Designing an antibody against a bacterial ester cyclase

A proline in a surface loop of the target, a bacterial ester cyclase, sits where the heavy and light chains of the starting antibody Fv both reach it. Helices and further loops flank it. All structures here are modeled, and the effects on binding are estimates that no experiment has tested.

Target: MSLVEQNKAILNRYMTAVNNHTVMDVLDLFADNFTDSSAPPGMPSGKEGFLAAHQVLETAFPDVRFTIDKVIAEGDKIGVVATGSGTNAGPFFGIPATGKTVTWWGVRLLRIENGKIAEAWGVFDQMGILQQMGVIPP

Starting design: VH: QVQLTESGPGLVAPSQSLSITCTVSGFSLKYYNIHWVRQPPGKGLEWLVVIYLLGEKSYNSALKSRLSISKDNSKSQVFLKMNSLQTDDTAMYYCARSFYMDYWGQGTTLTVSS VL: DIELTQSPATLSVTPGDSVSLSCRASQSVEKLLHWYQQKSHESPRLLIKYADQLQSGIPSRFSGSGSGTDFTLSINSVETEDFGMYFCQQLHLSTATFGGGTKLEIK

This is the structural model for those sequences.
Amino acid sequence: MSLVEQNKAILNRYMTAVNNHTVMDVLDLFADNFTDSSAPPGMPSGKEGFLAAHQVLETAFPDVRFTIDKVIAEGDKIGVVATGSGTNAGPFFGIPATGKTVTWWGVRLLRIENGKIAEAWGVFDQMGILQQMGVIPP
Amino acid sequence: QVQLTESGPGLVAPSQSLSITCTVSGFSLKYYNIHWVRQPPGKGLEWLVVIYLLGEKSYNSALKSRLSISKDNSKSQVFLKMNSLQTDDTAMYYCARSFYMDYWGQGTTLTVSS
Amino acid sequence: DIELTQSPATLSVTPGDSVSLSCRASQSVEKLLHWYQQKSHESPRLLIKYADQLQSGIPSRFSGSGSGTDFTLSINSVETEDFGMYFCQQLHLSTATFGGGTKLEIK
Repeated sequence: MSLVEQNKAILNRYMTAVNNHTVMDVLDLFADNFTDSSAPPGMPSGKEGFLAAHQVLETAFPDVRFTIDKVIAEGDKIGVVATGSGTNAGPFFGIPATGKTVTWWGVRLLRIENGKIAEAWGVFDQMGILQQMGVIPP
Repeated sequence: QVQLTESGPGLVAPSQSLSITCTVSGFSLKYYNIHWVRQPPGKGLEWLVVIYLLGEKSYNSALKSRLSISKDNSKSQVFLKMNSLQTDDTAMYYCARSFYMDYWGQGTTLTVSS
Repeated sequence: DIELTQSPATLSVTPGDSVSLSCRASQSVEKLLHWYQQKSHESPRLLIKYADQLQSGIPSRFSGSGSGTDFTLSINSVETEDFGMYFCQQLHLSTATFGGGTKLEIK
């Protein structure tokens, strides 16, 4: 299997766990020294903080799903453009649930080292989420 | 290996307070929400409260004035308190993990009797 | 509060029959509807999450369908271990509720 094929298999296993809400079952996909270079303020940048962010998102949107829109793989890097969606049925950073269906887009860049996710960068449209929740104007 | 275990007083007099503890293992309270649910003998399930991983709380509206919930992440414990107990608070009390309650404790029985 | 109405209250069936249990919500819960089985003297067990996703370890004779307000739990070819109580549960707007339950019993 080529390096690109191996790295795409890692992405697929990770995304499957995210969409099945079983991300804590695939901790072996992450390097021990993993770092999230885009970690939000107040969140740890290691594996623990990255996975906690998934639980925060699932709290706000228990039915959260991501659709992969684009994938680019070259060398040890995988870039993903994805659309997330869910129903706001729990709190989001202290904002009470609104019951609204929300969609957003985001990008994620992963660096794979020795068969494990070693580094992540990413951003998603948080402004769009807050606008759809009715917290801020369009 | 995921386990939740409830512990409480068993028998309590009317007008007293209930304190019960959910002790968890195999996962961290930093990453999961915990619910309390009760079931009176021979009856259905009644949701009481959730404490979210970041500390936000949501209560059954009919019981909110009598309920409080807290947790200690370092001890892996969630604490439920209910005030002003009456005989119709007699039930099995469960804690359960996550939104779809994938893991439940075995429950602890509370009997409210004079 | 969102009310969940389960019907029928009791189903009497012979092993091998196929059955459907209904759960109706008083307002849309999208797909945030879960199904549980509870046998006598046991804690509830998750069967179906998010209306139609089979929980790991649950036999494939169980399935769920529905969205919005009308939901169905189906059991294809009931086995003797399936007798017991079945509850639906929603968590929409940070407040959970359970249906009143359906008792599945041997005819």

Numbering runs sequentially along each chain. Antibody residues are labeled heavy-chain or light-chain, and unlabeled residues belong to the target. Each step makes its replacements in the best design so far and is compared with it.

1. What happens with heavy-chain N33R and light-chain S94A? The asparagine hydrogen-bonds to T59, and the serine's backbone bonds to that of A89. Computed binding goes down sharply, and the model finds no reliable placement for the antibody. Arginine may be too long for the space beside T59, but the two replacements cannot be judged separately.

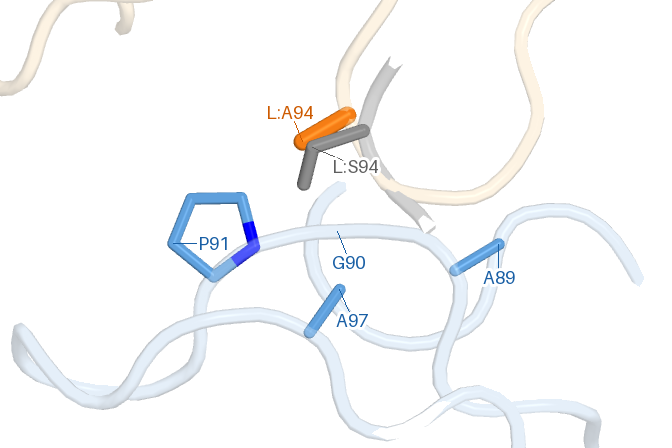
Light-chain S94A is shown near A89, G90, P91 and A97, with the old side chain gray, the new one orange and target residues blue. Here and below, any dashes link polar atoms that lie close in one sampled model; the text follows the consensus of the predictions, so the two can differ.

2. How do heavy-chain Y31H/L53I and light-chain E30Y fare? The tyrosine touches M24, E48 and A52 and hydrogen-bonds to E48. The leucine lies against Q55, V56 and T59, and the glutamate against T87. This design is predicted to bind more weakly. Histidine trades the tyrosine's side-chain contacts for L51, while the new tyrosine keeps T87. Isoleucine misses T59, and heavy-chain N33 loses its bond there too, so a looser hold on these helical residues may be the cost.

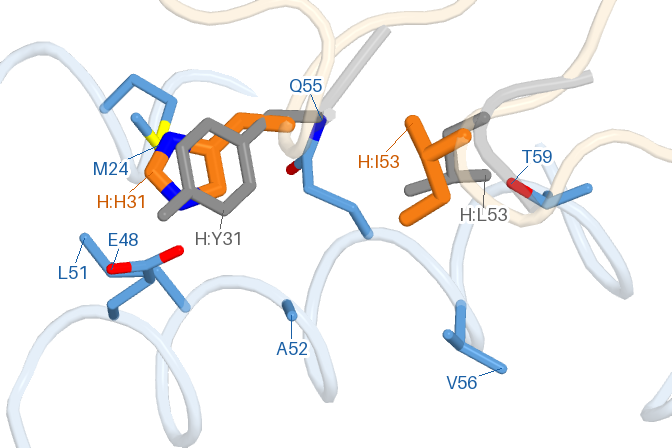
Heavy-chain Y31H/L53I is shown with M24, E48, A52, Q55, V56 and T59.

3. What follows from heavy-chain Y52F and light-chain L32E/Q53Y? The tyrosine rests on T59 and P91, the leucine rests on D63 and T87, and the glutamine has no lasting contact. By the model, the variant is less likely to bind. Phenylalanine keeps both contacts and the new tyrosine reaches T22, but glutamate shifts to P62, perhaps repelled by D63. The hydrogen bonds from heavy-chain N33 to T59 and light-chain Y50 to P62 also disappear.

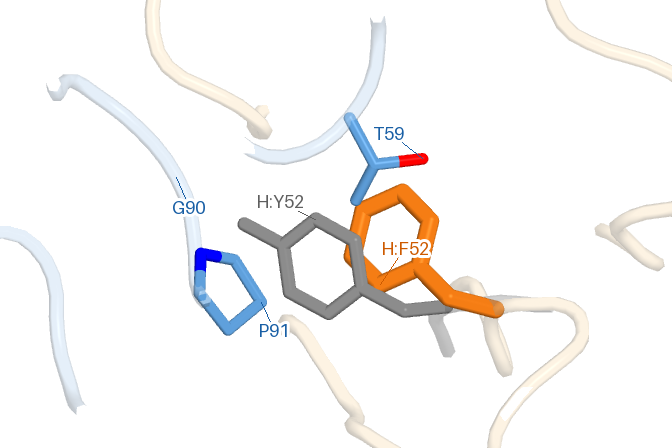
Heavy-chain Y52F is shown with T59, G90 and P91.

4. What does light-chain E30K/K31R do? The glutamate touches T87, while the lysine makes no regular contact. Computed binding goes up, and both replacements are carried forward. The new lysine keeps T87 and adds a hydrogen bond to T101, whereas the arginine stays clear of the target. The added bond may help, as may removing a negative charge from the neighborhood of D63.

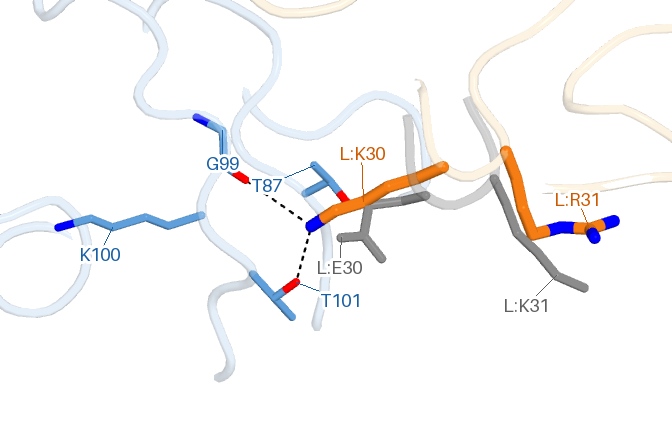
Light-chain E30K/K31R is shown with T87, G99, K100 and T101.

5. How does the model respond to light-chain L32I/Y50L? The leucine now touches P62 and D63. The tyrosine lies against H21 and P62 and hydrogen-bonds to E58 and the P62 backbone. The pair is predicted to bind much more tightly and is kept. Isoleucine adds T87, the new leucine covers H21, P62 and D63, and light-chain K49 gains a bond to the H21 backbone. A snug nonpolar fit around the proline seems to outweigh the tyrosine's lost bonds.

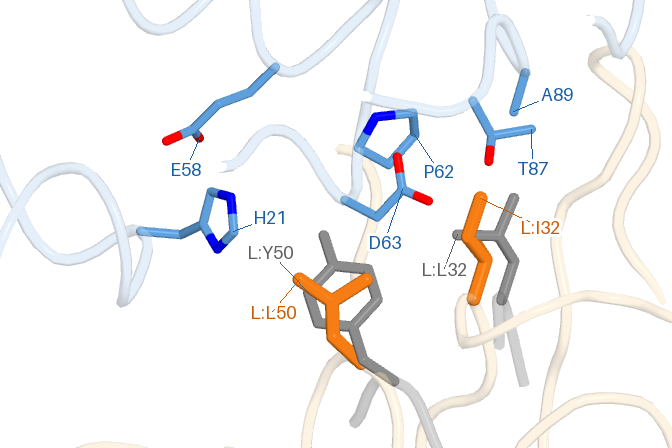
Light-chain L32I/Y50L is shown with H21, E58, P62, D63 and T87.

6. What comes of light-chain L50Y/Q53E? The leucine covers H21, P62 and D63, and the glutamine touches N20. Computed binding goes down. Tyrosine recovers its hydrogen bonds, but heavy-chain F99 loses P62, and the glutamate only grazes N19, N20 and H21. The larger ring may crowd the space around P62, though the glutamate could contribute too.

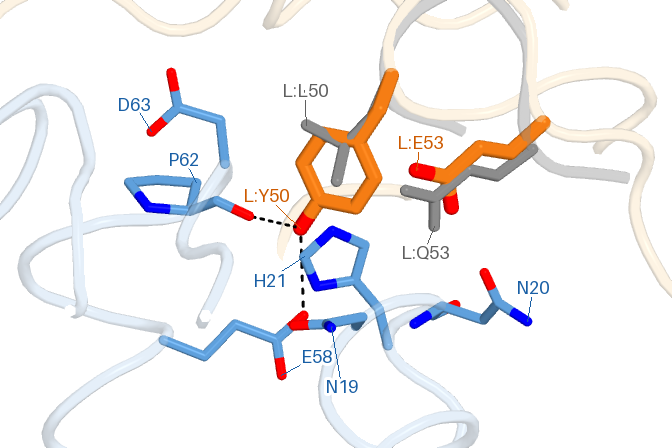
Light-chain L50Y/Q53E is shown with N19, N20, H21, E58, P62 and D63.

7. Where do heavy-chain Y52G/L54D and light-chain I32L lead? The tyrosine contacts T59 and P91, the leucine F93, and the isoleucine P62, D63 and T87. The design is far less likely to bind, by the model. The light-chain contacts at this position survive, but glycine touches nothing, aspartate leaves F93, and heavy-chain E56 loses its bond to the G94 backbone. Stripping nonpolar cover from this target loop is the likely cause.

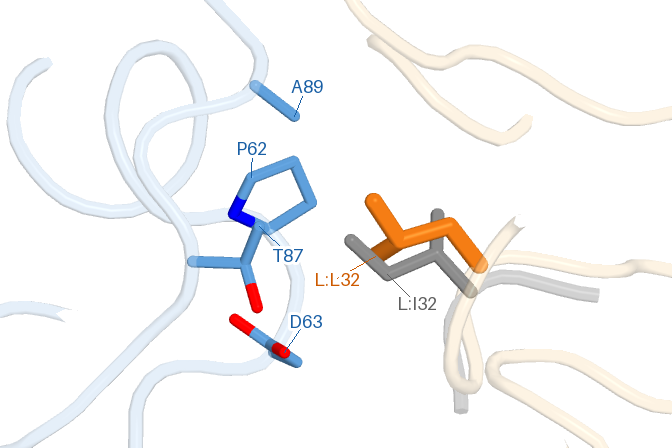
Light-chain I32L is shown with P62, D63, T87 and A89.

8. What is the effect of heavy-chain Y31D/Y32H? The first tyrosine lies against E48 and A52, the second against Q55. Weaker binding is predicted. Aspartate only brushes A52 and Q55, and histidine only brushes Q55. These smaller side chains probably cannot span the gap, and aspartate may also be repelled by E48.

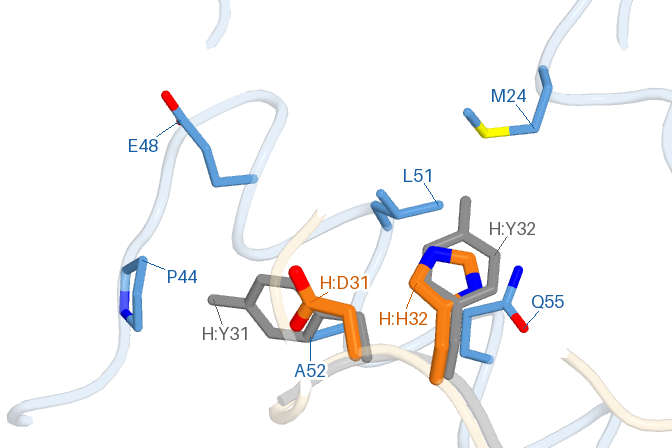
Heavy-chain Y31D/Y32H is shown with E48, A52 and Q55.

9. How do heavy-chain L54M and light-chain H92T compare? The leucine rests against F93, and the histidine skims A89 and G99. Computed binding is about the same, so neither is kept. Methionine preserves the F93 contact, and threonine still skims A89. F93 apparently accepts either flexible nonpolar partner.

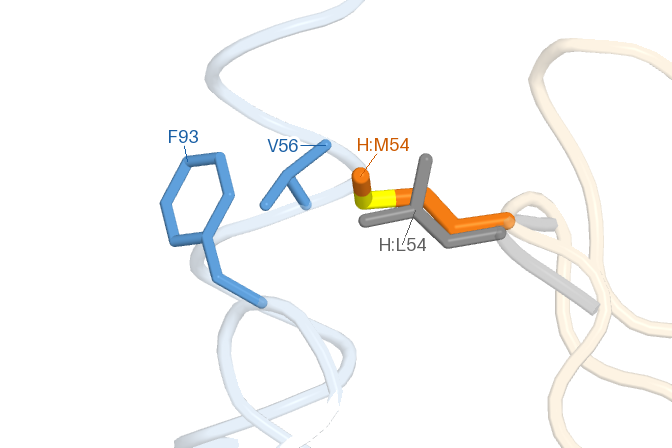
Heavy-chain L54M is shown with V56 and F93.

10. What happens with light-chain K30T/Q53E? The lysine touches T87 and bonds to T101, while the glutamine touches N20. Predicted binding hardly changes, and the best design so far stands. Threonine hydrogen-bonds to T87, and glutamate to H21. Unless the effects cancel, the lysine's charge is dispensable, and the tyrosine is the likelier source of the decline in step 6.

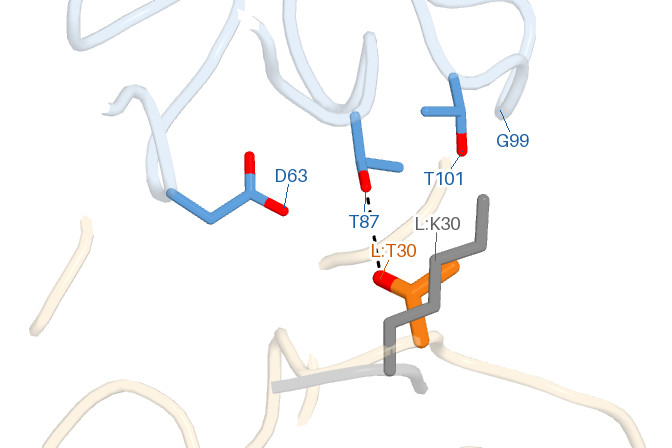
Light-chain K30T is shown with D63, T87, G99 and T101.

11. What do heavy-chain F99L and light-chain K49N bring? The phenylalanine touches P62, and the lysine, a framework residue, bonds to the backbone of N20 and H21. By the model, the variant is about as likely to bind, and it is set aside. Leucine moves to E58 and asparagine loses contact. New hydrogen bonds from heavy-chain Y31 to Q55 and heavy-chain Y100 to H21 may compensate.

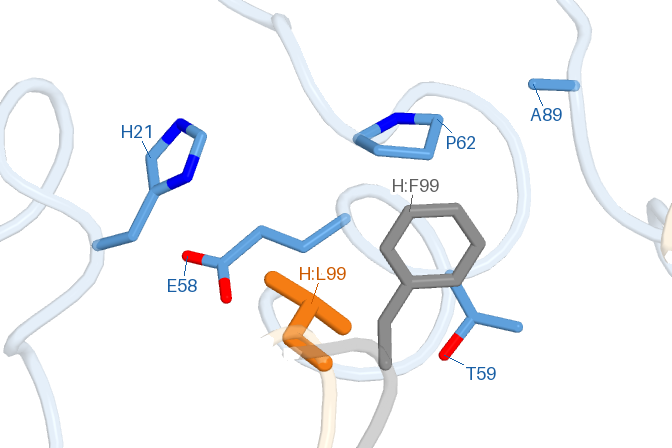
Heavy-chain F99L is shown with H21, E58, T59 and P62.

12. How does heavy-chain L53Y/S98N/Y100R fare? The leucine contacts Q55, V56 and T59, the serine has no lasting partner, and the tyrosine bonds to the H21 backbone. This design is predicted to bind more tightly, and all three replacements are carried forward. The new tyrosine keeps V56 and T59, asparagine hydrogen-bonds to Q55, and arginine forms a salt bridge with E58. Light-chain S56 also gains a bond to D25. Matching the helix's polar side chains plausibly helps, though no replacement is tested alone.

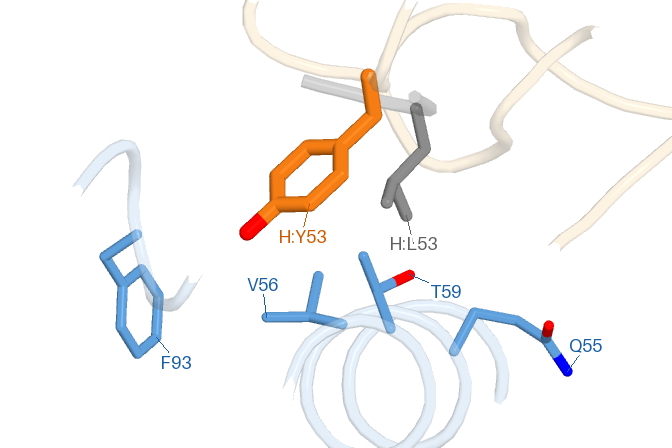
Heavy-chain L53Y is shown with Q55, V56, T59 and F93.

13. What follows from light-chain S56D/L93F? The serine hydrogen-bonds to D25, and the leucine lies against A97 and T98. Computed binding goes down. Phenylalanine shifts to T98 and G99 and makes a backbone bond with A89. Aspartate puts a negative charge beside D25, and that repulsion is the more evident explanation.

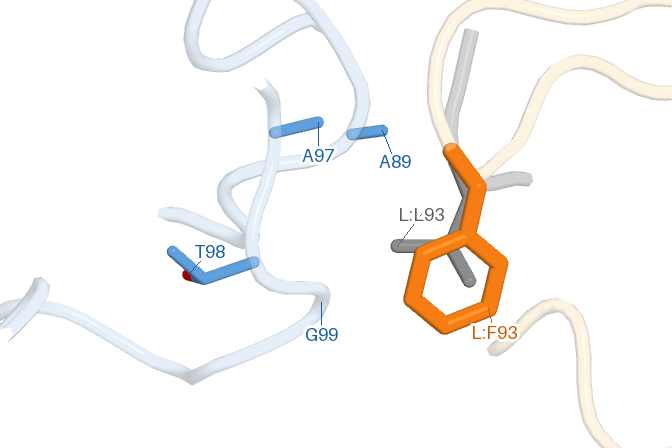
Light-chain L93F is shown with A89, A97, T98 and G99.

14. What do heavy-chain L54S and light-chain L50A do? The first leucine touches F93, and the second covers H21, P62 and D63. Much weaker binding is predicted. Serine loses contact, alanine reaches only D63, and heavy-chain E56 again loses its bond to G94. Both side chains seem too short to cover their patches.

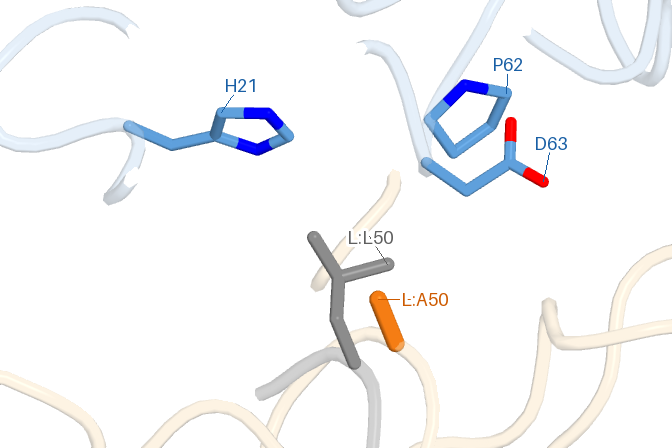
Light-chain L50A is shown with H21, P62 and D63.

The best design overall comes from step 12 and carries heavy-chain L53Y/S98N/Y100R and light-chain E30K/K31R/L32I/Y50L. It is predicted to bind far more tightly than the start, and the model is confident of its interface.

Final design: VH: QVQLTESGPGLVAPSQSLSITCTVSGFSLKYYNIHWVRQPPGKGLEWLVVIYYLGEKSYNSALKSRLSISKDNSKSQVFLKMNSLQTDDTAMYYCARNFRMDYWGQGTTLTVSS VL: DIELTQSPATLSVTPGDSVSLSCRASQSVKRILHWYQQKSHESPRLLIKLADQLQSGIPSRFSGSGSGTDFTLSINSVETEDFGMYFCQQLHLSTATFGGGTKLEIK

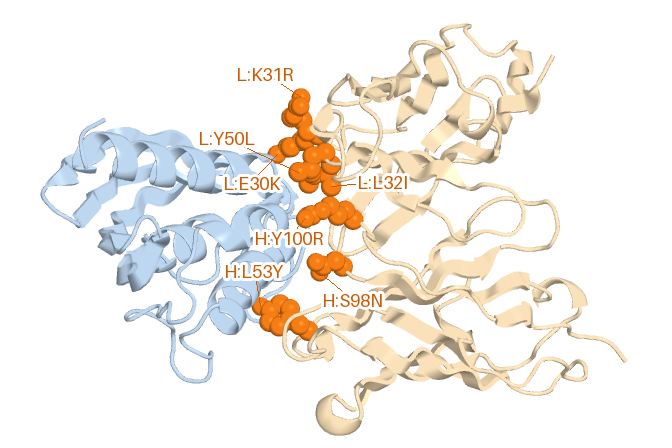
The whole final complex is shown with the target pale blue, the antibody pale orange and the replaced side chains as orange spheres.

The predictions favor medium-sized nonpolar side chains around P62, namely light-chain I32 and L50. On the target's P91 and F93, they favor an aromatic ring at heavy-chain 52 and leucine or methionine at heavy-chain 54. Along the helical surface, the preferred design has tyrosines at heavy-chain 31, 32 and 53, asparagines at heavy-chain 33 and 98 bonding to T59 and Q55, and heavy-chain R100 pairing with E58. Near T87, lysine or threonine at light-chain 30 supplies a hydrogen bond.

The predictions argue against acidic side chains facing D25, E48 or D63, against short side chains over P62, P91 or F93, and possibly against a long one at heavy-chain 33. Because every step combines replacements, these preferences for single positions remain inferences.